Nanobody mutations against the sulfur carrier protein ThiS

The surface that this nanobody covers on ThiS, a sulfur carrier protein from Verrucomicrobiota, comprises an exposed strand edge, a neighbouring helix and the loop that follows the helix. All structures here are computed, and every gain or loss in binding is a prediction rather than a measurement.

Target sequence: MSDKIHITANGKPYVIAAQATLPEFLDTLGLAPERVVVERNREALTPAETLKATLANGDNLEIVRIVAGG

Starting nanobody: EVQLQASGGGLVQAGGSLRLSCAASGSVLSIVVVAWYRQSPGKERELVAKSIAGGTIYADSVKGRFTISNDAAKNTVDLQMNSLKPEDTAVYYCNADATYEEDDVLYIDDVWGQGTQVTVSS

A model of the two together, with the target as the first chain:
């Protein structure tokens, strides 16, 4: 039984496994959670929240890499 | 449809080396979060090595002897196995998250390869 959810990240639609965690999704994009800031559904997540978040159908993510000091 | 093809198994004497390779085929953009598992008869499948964005994880029993490497340009993942022991005898399976695109939607699926037999004689 395969459950999938539909999310959007940086304007692109994705179909991924239900119960996917945000760190797992970031891993599939090649992004380390500690090197990004994630805004989920227009709410900026703290680093602790990013490590604990699970994704739900319809989630809209904006993911920005941290480029402090260049 | 994405498929993983594992190869490189065979018979080797203890102390020897083998290199397993796993390649994605089909309409795949990339494979990510790649891993090798192994299973001996009568035992549960165990993780051998896994490559994630934050680094690489190895089972304690293979640390220092096995190395996982990933070539994103070729959509392959390899497992270099050195200093092989009879206890390493098992069927080895590759596993990855495969990304493909259909109608401007990105799909990420968990896919498994066929097993490849590794036999280490004493």
């Amino acid at each position: 039984m395969s459950d999938k959810i539909h999310i959007t990240a940086n304007g692109k639609p994705y179909v991924i496994a239900a119960q996917a965690t945000l760190p797992e999704f970031l891993d599939t994009l090649g992004l380390a959670p500690e090197r990004v800031v994630v805004e989920r559904n227009r709410e900026a997540l703290t680093p602790a929240e990013t490590l604990k978040a699970t994704l739900a159908n319809g989630d809209n993510l904006e993911i920005v890499r941290i480029v402090a000091g260049g | 449809e994405v498929q993983l093809q594992a190869s490189g198994g065979g018979l080797v004497q203890a102390g020897g080396s083998l290199r397993l390779s796993c390649a994605a085929s089909g309409s795949v953009l990339s494979i990510v979060v790649v891993a090798w598992y192994r299973q001996s008869p009568g035992k549960e499948r165990e993780l051998v090595a896994k490559s994630i964005a934050g680094g690489t994880i190895y089972a304690d029993s293979v640390k220092g002897r096995f190395t996982i490497s990933n070539d994103a340009a070729k959509n392959t993942v390899d497992l270099q196995m050195n200093s092989l022991k009879p206890e390493d005898t098992a069927v080895y399976y590759c596993n990855a998250d495969a990304t493909y695109e259909e109608d401007d939607v990105l799909y990420i699926d968990d896919v498994w390869g066929q097993g490849t037999q590794v036999t280490v004689s004493s």

Residues are numbered sequentially along each chain, not by an antibody scheme. The binder's CDR3 runs alongside the target's strand at Lys12 to Ile16, while CDR1 and CDR2 meet the helix and loop around Asp27 to Gly30. Each candidate carries mutations in the binder and is compared with the current lead, initially the starting nanobody.

1. Leu106 to Arg together with Ile108 to Phe, both in CDR3, is predicted to bind worse. In the current lead, Leu106 rests against the target's Lys12 and Tyr14, and Ile108 sits among its Tyr14, Ile16, Phe25 and Thr28. The candidate has no reliable modelled placement. Charge repulsion near Lys12 or crowding by the new ring could be responsible, but the pair cannot be separated.

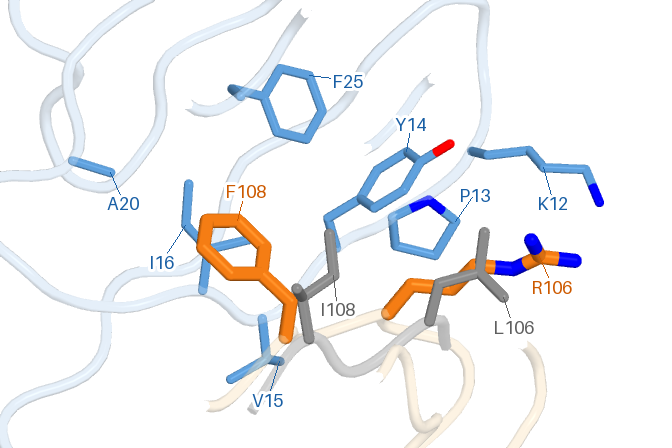
Leu106 to Arg and Ile108 to Phe, laid onto the earlier pose near target Lys12, Tyr14 and Phe25, with old side chains gray, new ones orange and target residues blue. The close-ups each come from a single predicted structure, whose polar contacts are dashed; the discussion ignores those that don't recur across predictions.

2. Ile108 to Leu comes out behind in the prediction, and the model cannot settle on a complex. Leucine matches isoleucine in size and hydrophobicity but branches one carbon farther out, so the site beside the target's Ile16 and Phe25 may be sensitive to shape.

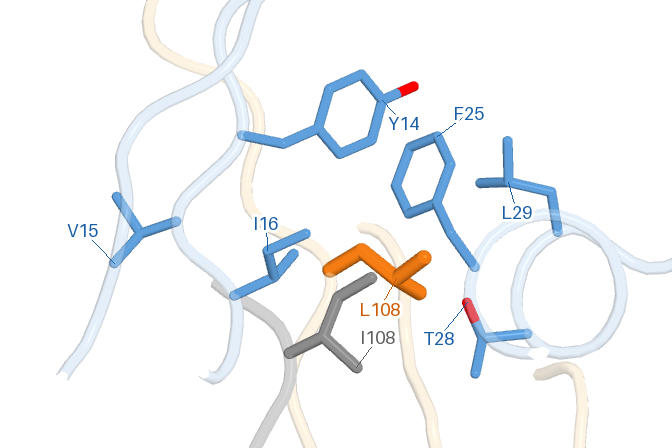
Ile108 to Leu among target Tyr14, Ile16, Phe25 and Thr28.

3. With Asp97 to Ser and Asp104 to Thr in CDR3, the candidate is inferior by the score. Asp97 lies against the target's Thr28, whereas Asp104 only grazes its Pro13. Both mutations trade a negative charge for a hydroxyl, but the resulting pose is too uncertain to show which matters.

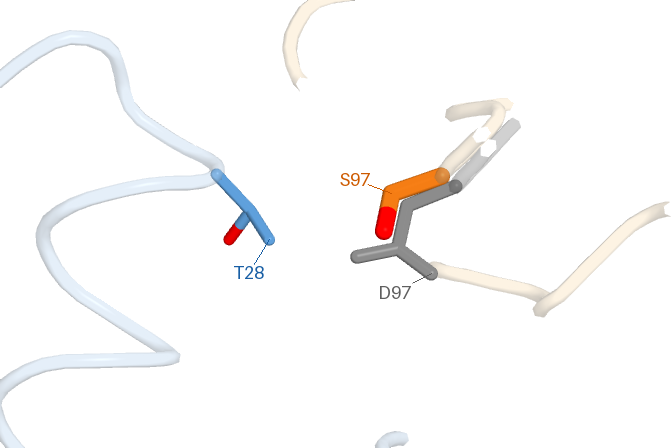
Asp97 to Ser beside target Thr28.

4. Ile108 to His makes binding less likely, by the model, and gives no trustworthy pose. A flat, polar imidazole is plausibly a poor substitute for an aliphatic chain among the target's Tyr14, Ile16 and Phe25.

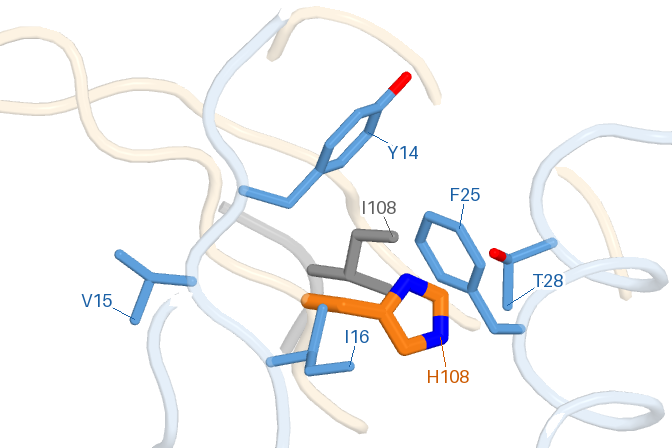
Ile108 to His, laid onto the earlier pose near target Tyr14, Ile16 and Phe25.

5. Ile108 to Thr is predicted to bind worse, again without a dependable complex. Threonine keeps the branch at the beta carbon but is shorter and carries a hydroxyl. Burying that group in the target's largely nonpolar patch probably costs hydration with little in return.

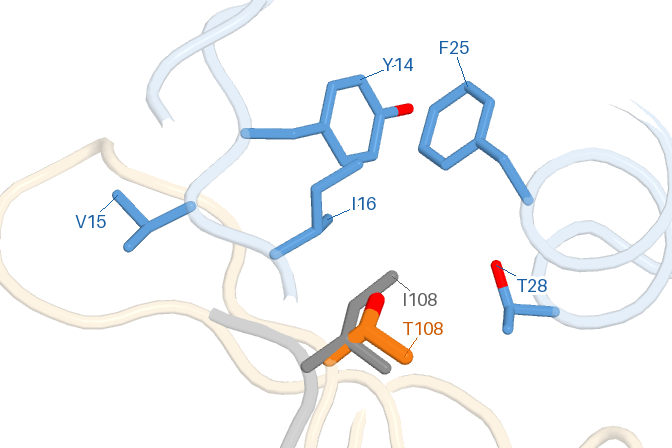
Ile108 to Thr near target Ile16, Phe25 and Thr28.

6. Pairing Asp97 to Ser with Asp109 to Thr puts the candidate behind in the prediction. In the current lead, Asp109 of CDR3 forms a salt bridge with the target's Lys4, which neutral threonine cannot do. That is a possible cause, although the placement is unreliable and Ser97, at the contact with target Thr28, may contribute.

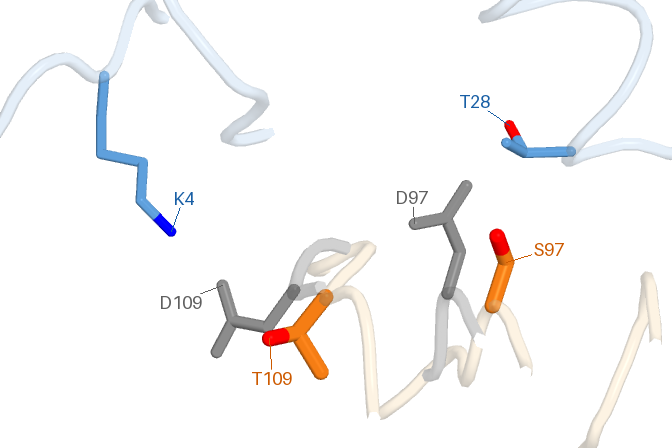
Asp97 to Ser and Asp109 to Thr, with target Thr28 and Lys4.

7. Val32 to Ile, in CDR1, is inferior by the score. The valine touches the target's Thr28 near the end of the helix. Isoleucine adds nonpolar bulk that this spot may not accommodate, though the model offers no firm structure to confirm it.

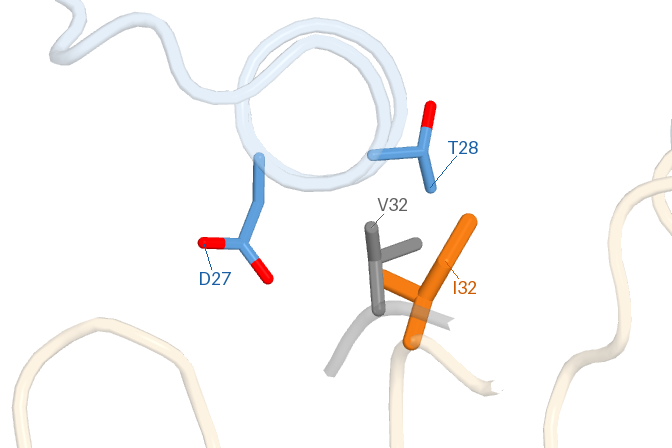
Val32 to Ile beside target Asp27 and Thr28.

8. The candidate with Leu106 to Asp is less likely to bind, by the model, and its position on the target is unresolved. Leu106 hydrogen-bonds through its backbone to the target's Pro13 and Val15 while its side chain covers Lys12 and Tyr14. Aspartate might seem a partner for the lysine, but it offers little nonpolar surface and is a poor strand former.

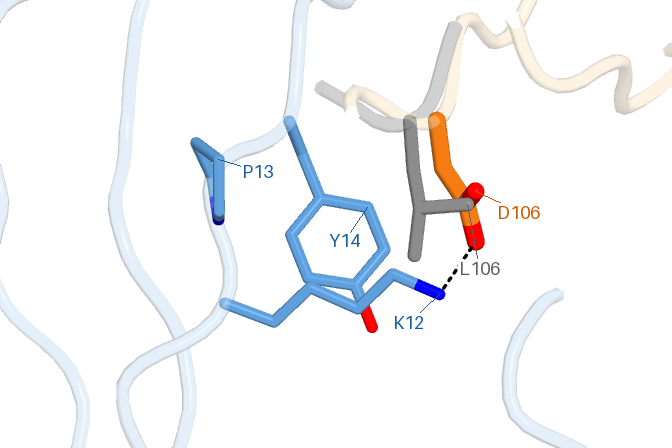
Leu106 to Asp near target Lys12, Pro13 and Tyr14.

9. For Val105 to Phe, in CDR3, the prediction is worse binding. Valine fits against the target's Pro13 and Tyr14, just before the paired backbone segment. A large ring could disturb that approach, but no credible arrangement emerges to test the idea.

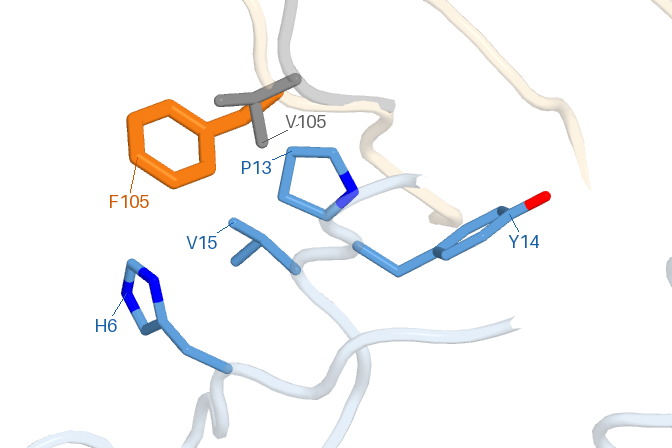
Val105 to Phe near target His6, Pro13 and Tyr14.

10. Gly54 to Leu, in CDR2, comes out behind in the prediction. The glycine makes no consistent contact with the target, and the leucine candidate cannot be placed with confidence, so the contacts leave this result unexplained.

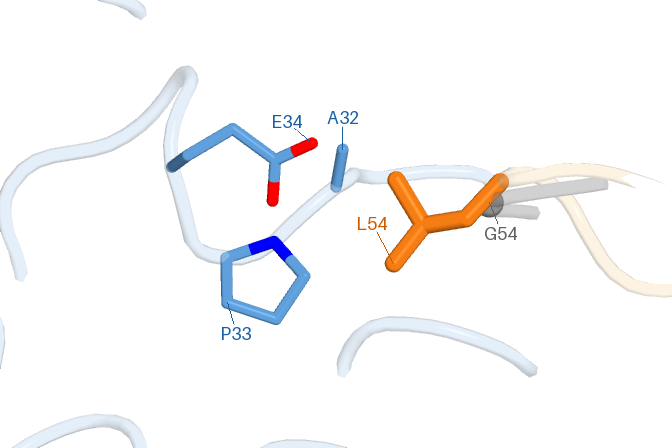
Gly54 to Leu, laid onto the earlier pose beside target Ala32, Pro33 and Glu34.

11. Asp97 to Glu is inferior by the score and leaves the docking uncertain. It keeps the charge and lengthens the side chain that meets the target's Thr28. Space may be tight here, or the carboxylate may reach toward the target's like-charged Glu24.

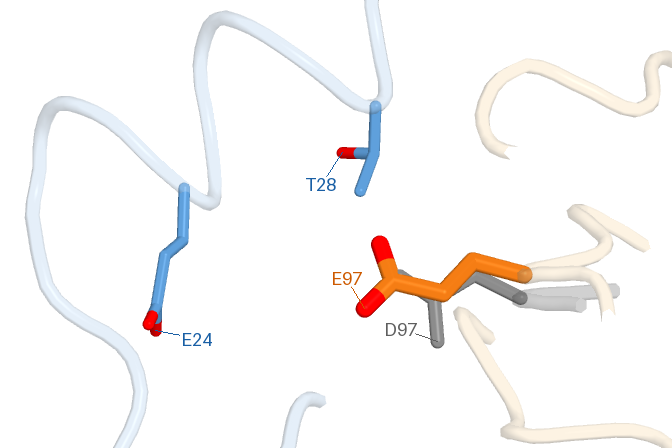
Asp97 to Glu near target Glu24 and Thr28.

12. Val32 to Asn is predicted to bind better. Asparagine preserves valine's contact with the target's Thr28 and adds a hydrogen bond to that residue's backbone. Carbonyls at the end of a helix often lack partners, which may explain why an amide suits this position and the larger, nonpolar isoleucine does not. This candidate becomes the current lead.

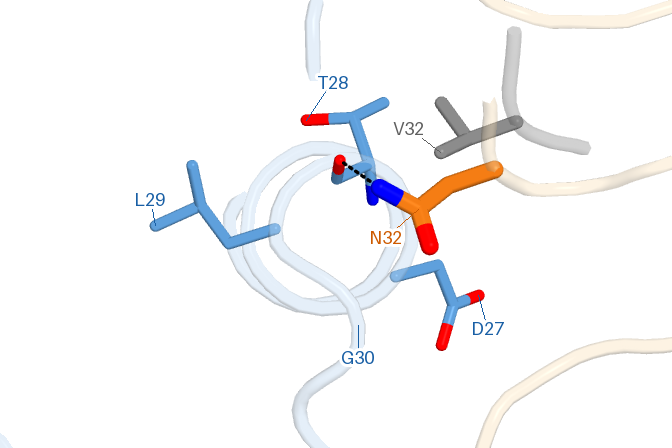
Val32 to Asn beside target Asp27, Thr28 and Gly30.

13. Gly54 to Arg comes out ahead in the prediction. Where glycine only brushes the target's Ala32, arginine lies along Ala32 and Pro33 and forms a salt bridge with Asp27. The binder's Asn32 also gains contact with target Gly30. A long chain with a positive tip seems well matched to a loop flanked by acidic residues. Arg54 joins Asn32 in the current lead.

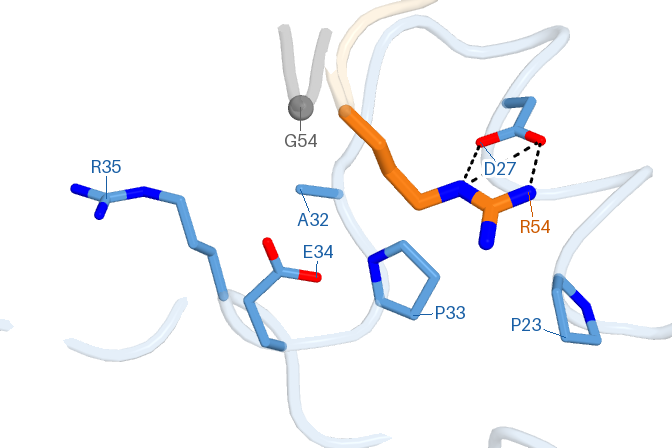
Gly54 to Arg among target Asp27, Ala32, Pro33 and Glu34.

14. Ile108 to Leu, now on this lead, is far inferior by the score. Leucine keeps the backbone hydrogen bond to the target's Val15 and still touches Ile16, Phe25 and Thr28, but it loses Tyr14, which the binder's Val105 picks up. So modest a change in contacts hardly accounts for the size of the drop; leucine's shape or weaker strand preference may matter.

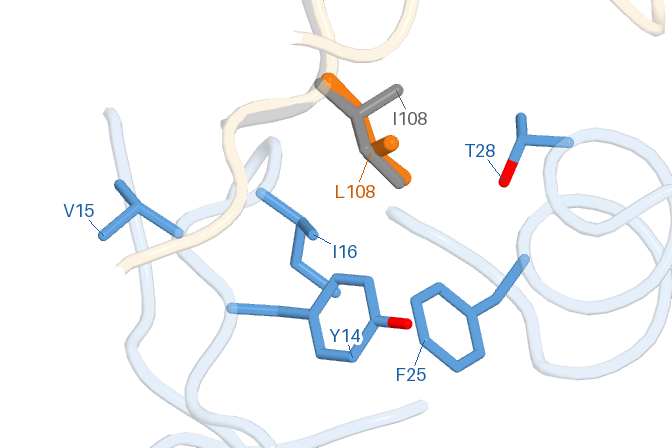
Ile108 to Leu with target Tyr14, Val15, Ile16 and Phe25.

15. Ile108 to Val comes out about level in the prediction, and the lead keeps isoleucine. Valine retains the backbone bond to the target's Val15 and contact with Ile16 and Thr28, but reaches neither Tyr14 nor Phe25. Losing Tyr14 therefore seems insufficient to explain leucine's result. Valine and isoleucine are both nonpolar and beta-branched, a combination that leucine and threonine each only half supply.

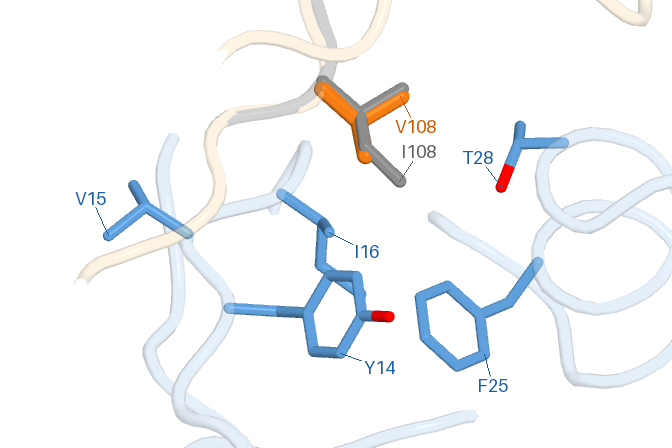
Ile108 to Val with target Val15, Ile16, Phe25 and Thr28.

16. Arg54 to Leu is less likely to bind, by the model. Leucine keeps contact with the target's Ala32 but gives up Pro33 and the Asp27 salt bridge. The binder's Ala53 gains target Ala32, while its Asn32 loses Gly30 and its Ile52 loses Asp27. Since leucine also trails glycine in candidate 10, arginine's advantage probably comes from reach and charge more than from bulk.

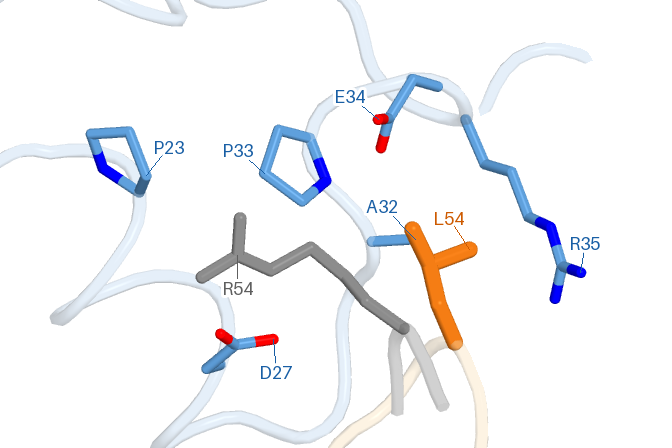
Arg54 to Leu near target Asp27, Ala32 and Pro33.

17. Asp97 to Ala with Asp104 to Tyr is superior by the score. Ala97 still meets the target's Thr28, and Tyr104, like the aspartate, only skims Pro13. Elsewhere, the binder's Ala53 gains target Ala32 and its Asn32 loses Gly30. These contacts do not explain the gain, and neither mutation can take the credit alone. Shedding charge is not the whole answer, since candidate 3 removes the same charges. Both mutations enter the current lead.

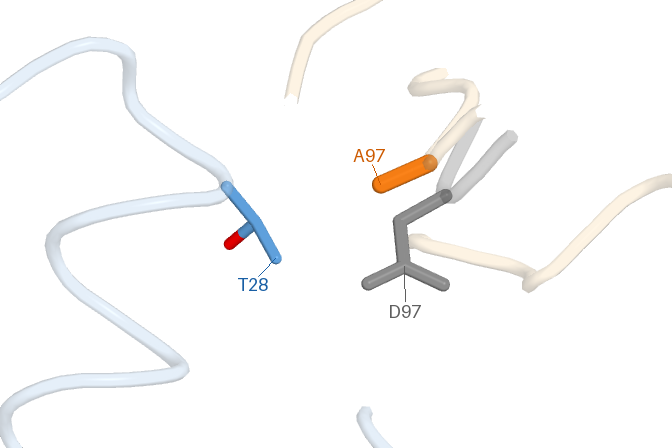
Asp97 to Ala beside target Thr28.

18. Val33 to Leu, in CDR1, is predicted to bind worse. Both side chains touch the target's Asp27 and Thr28. With leucine, the binder's Ala53 gains contact and a backbone hydrogen bond with Asp27, while its Arg54 loses target Ala32. The larger residue may shift CDR2, though this exchange of contacts gives no clear cause.

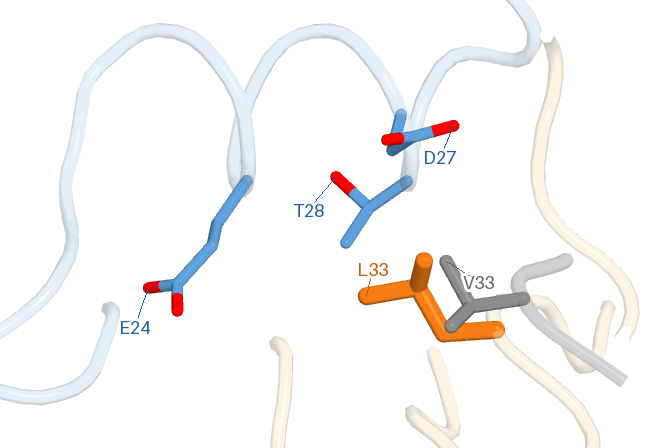
Val33 to Leu near target Glu24, Asp27 and Thr28.

19. Ile108 to Trp falls far behind in the prediction, with no convincing complex. The indole is probably too large for the space isoleucine occupies between the target's strand and helix, and could prevent the backbone from pairing with target Val15.

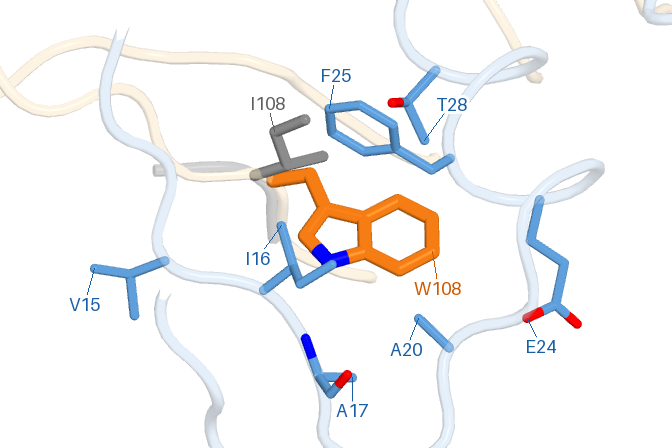
Ile108 to Trp among target Val15, Ile16, Phe25 and Thr28.

The best design overall is candidate 17, carrying Val32 to Asn, Gly54 to Arg, Asp97 to Ala and Asp104 to Tyr. It is predicted to bind far better than the starting nanobody, and its interface is modelled with confidence.

Final nanobody: EVQLQASGGGLVQAGGSLRLSCAASGSVLSINVVAWYRQSPGKERELVAKSIARGTIYADSVKGRFTISNDAAKNTVDLQMNSLKPEDTAVYYCNAAATYEEDYVLYIDDVWGQGTQVTVSS

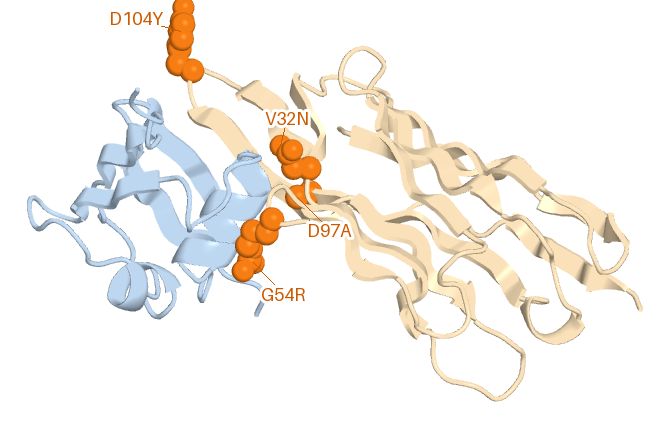
The final complex, with the target pale blue, the binder pale orange and side chains that differ from the start as orange spheres.

Along the target's strand, the predictions favor a CDR3 that pairs its backbone with Pro13 and Val15 through binder positions 106 and 108. Position 108 calls for a nonpolar, beta-branched side chain, isoleucine or valine; leucine, polar residues and large rings are best avoided. The favored neighbours are a compact valine at 105 and leucine at 106. Asp109 is worth keeping opposite the target's Lys4, although it is never tested alone.

At the helix and loop, the predictions favor an amide at binder position 32 that can bond to the backbone of target Thr28, valine at 33, and arginine at 54. In the final model that arginine lies along the target's Ala32, Pro33 and Glu34 without the Asp27 salt bridge, so that particular pairing is uncertain. Alanine at 97 and tyrosine at 104 are supported only as a pair. Throughout, added hydrophobic bulk is disfavored at positions 32, 33, 54, 105 and 108, as is a longer acidic side chain at 97.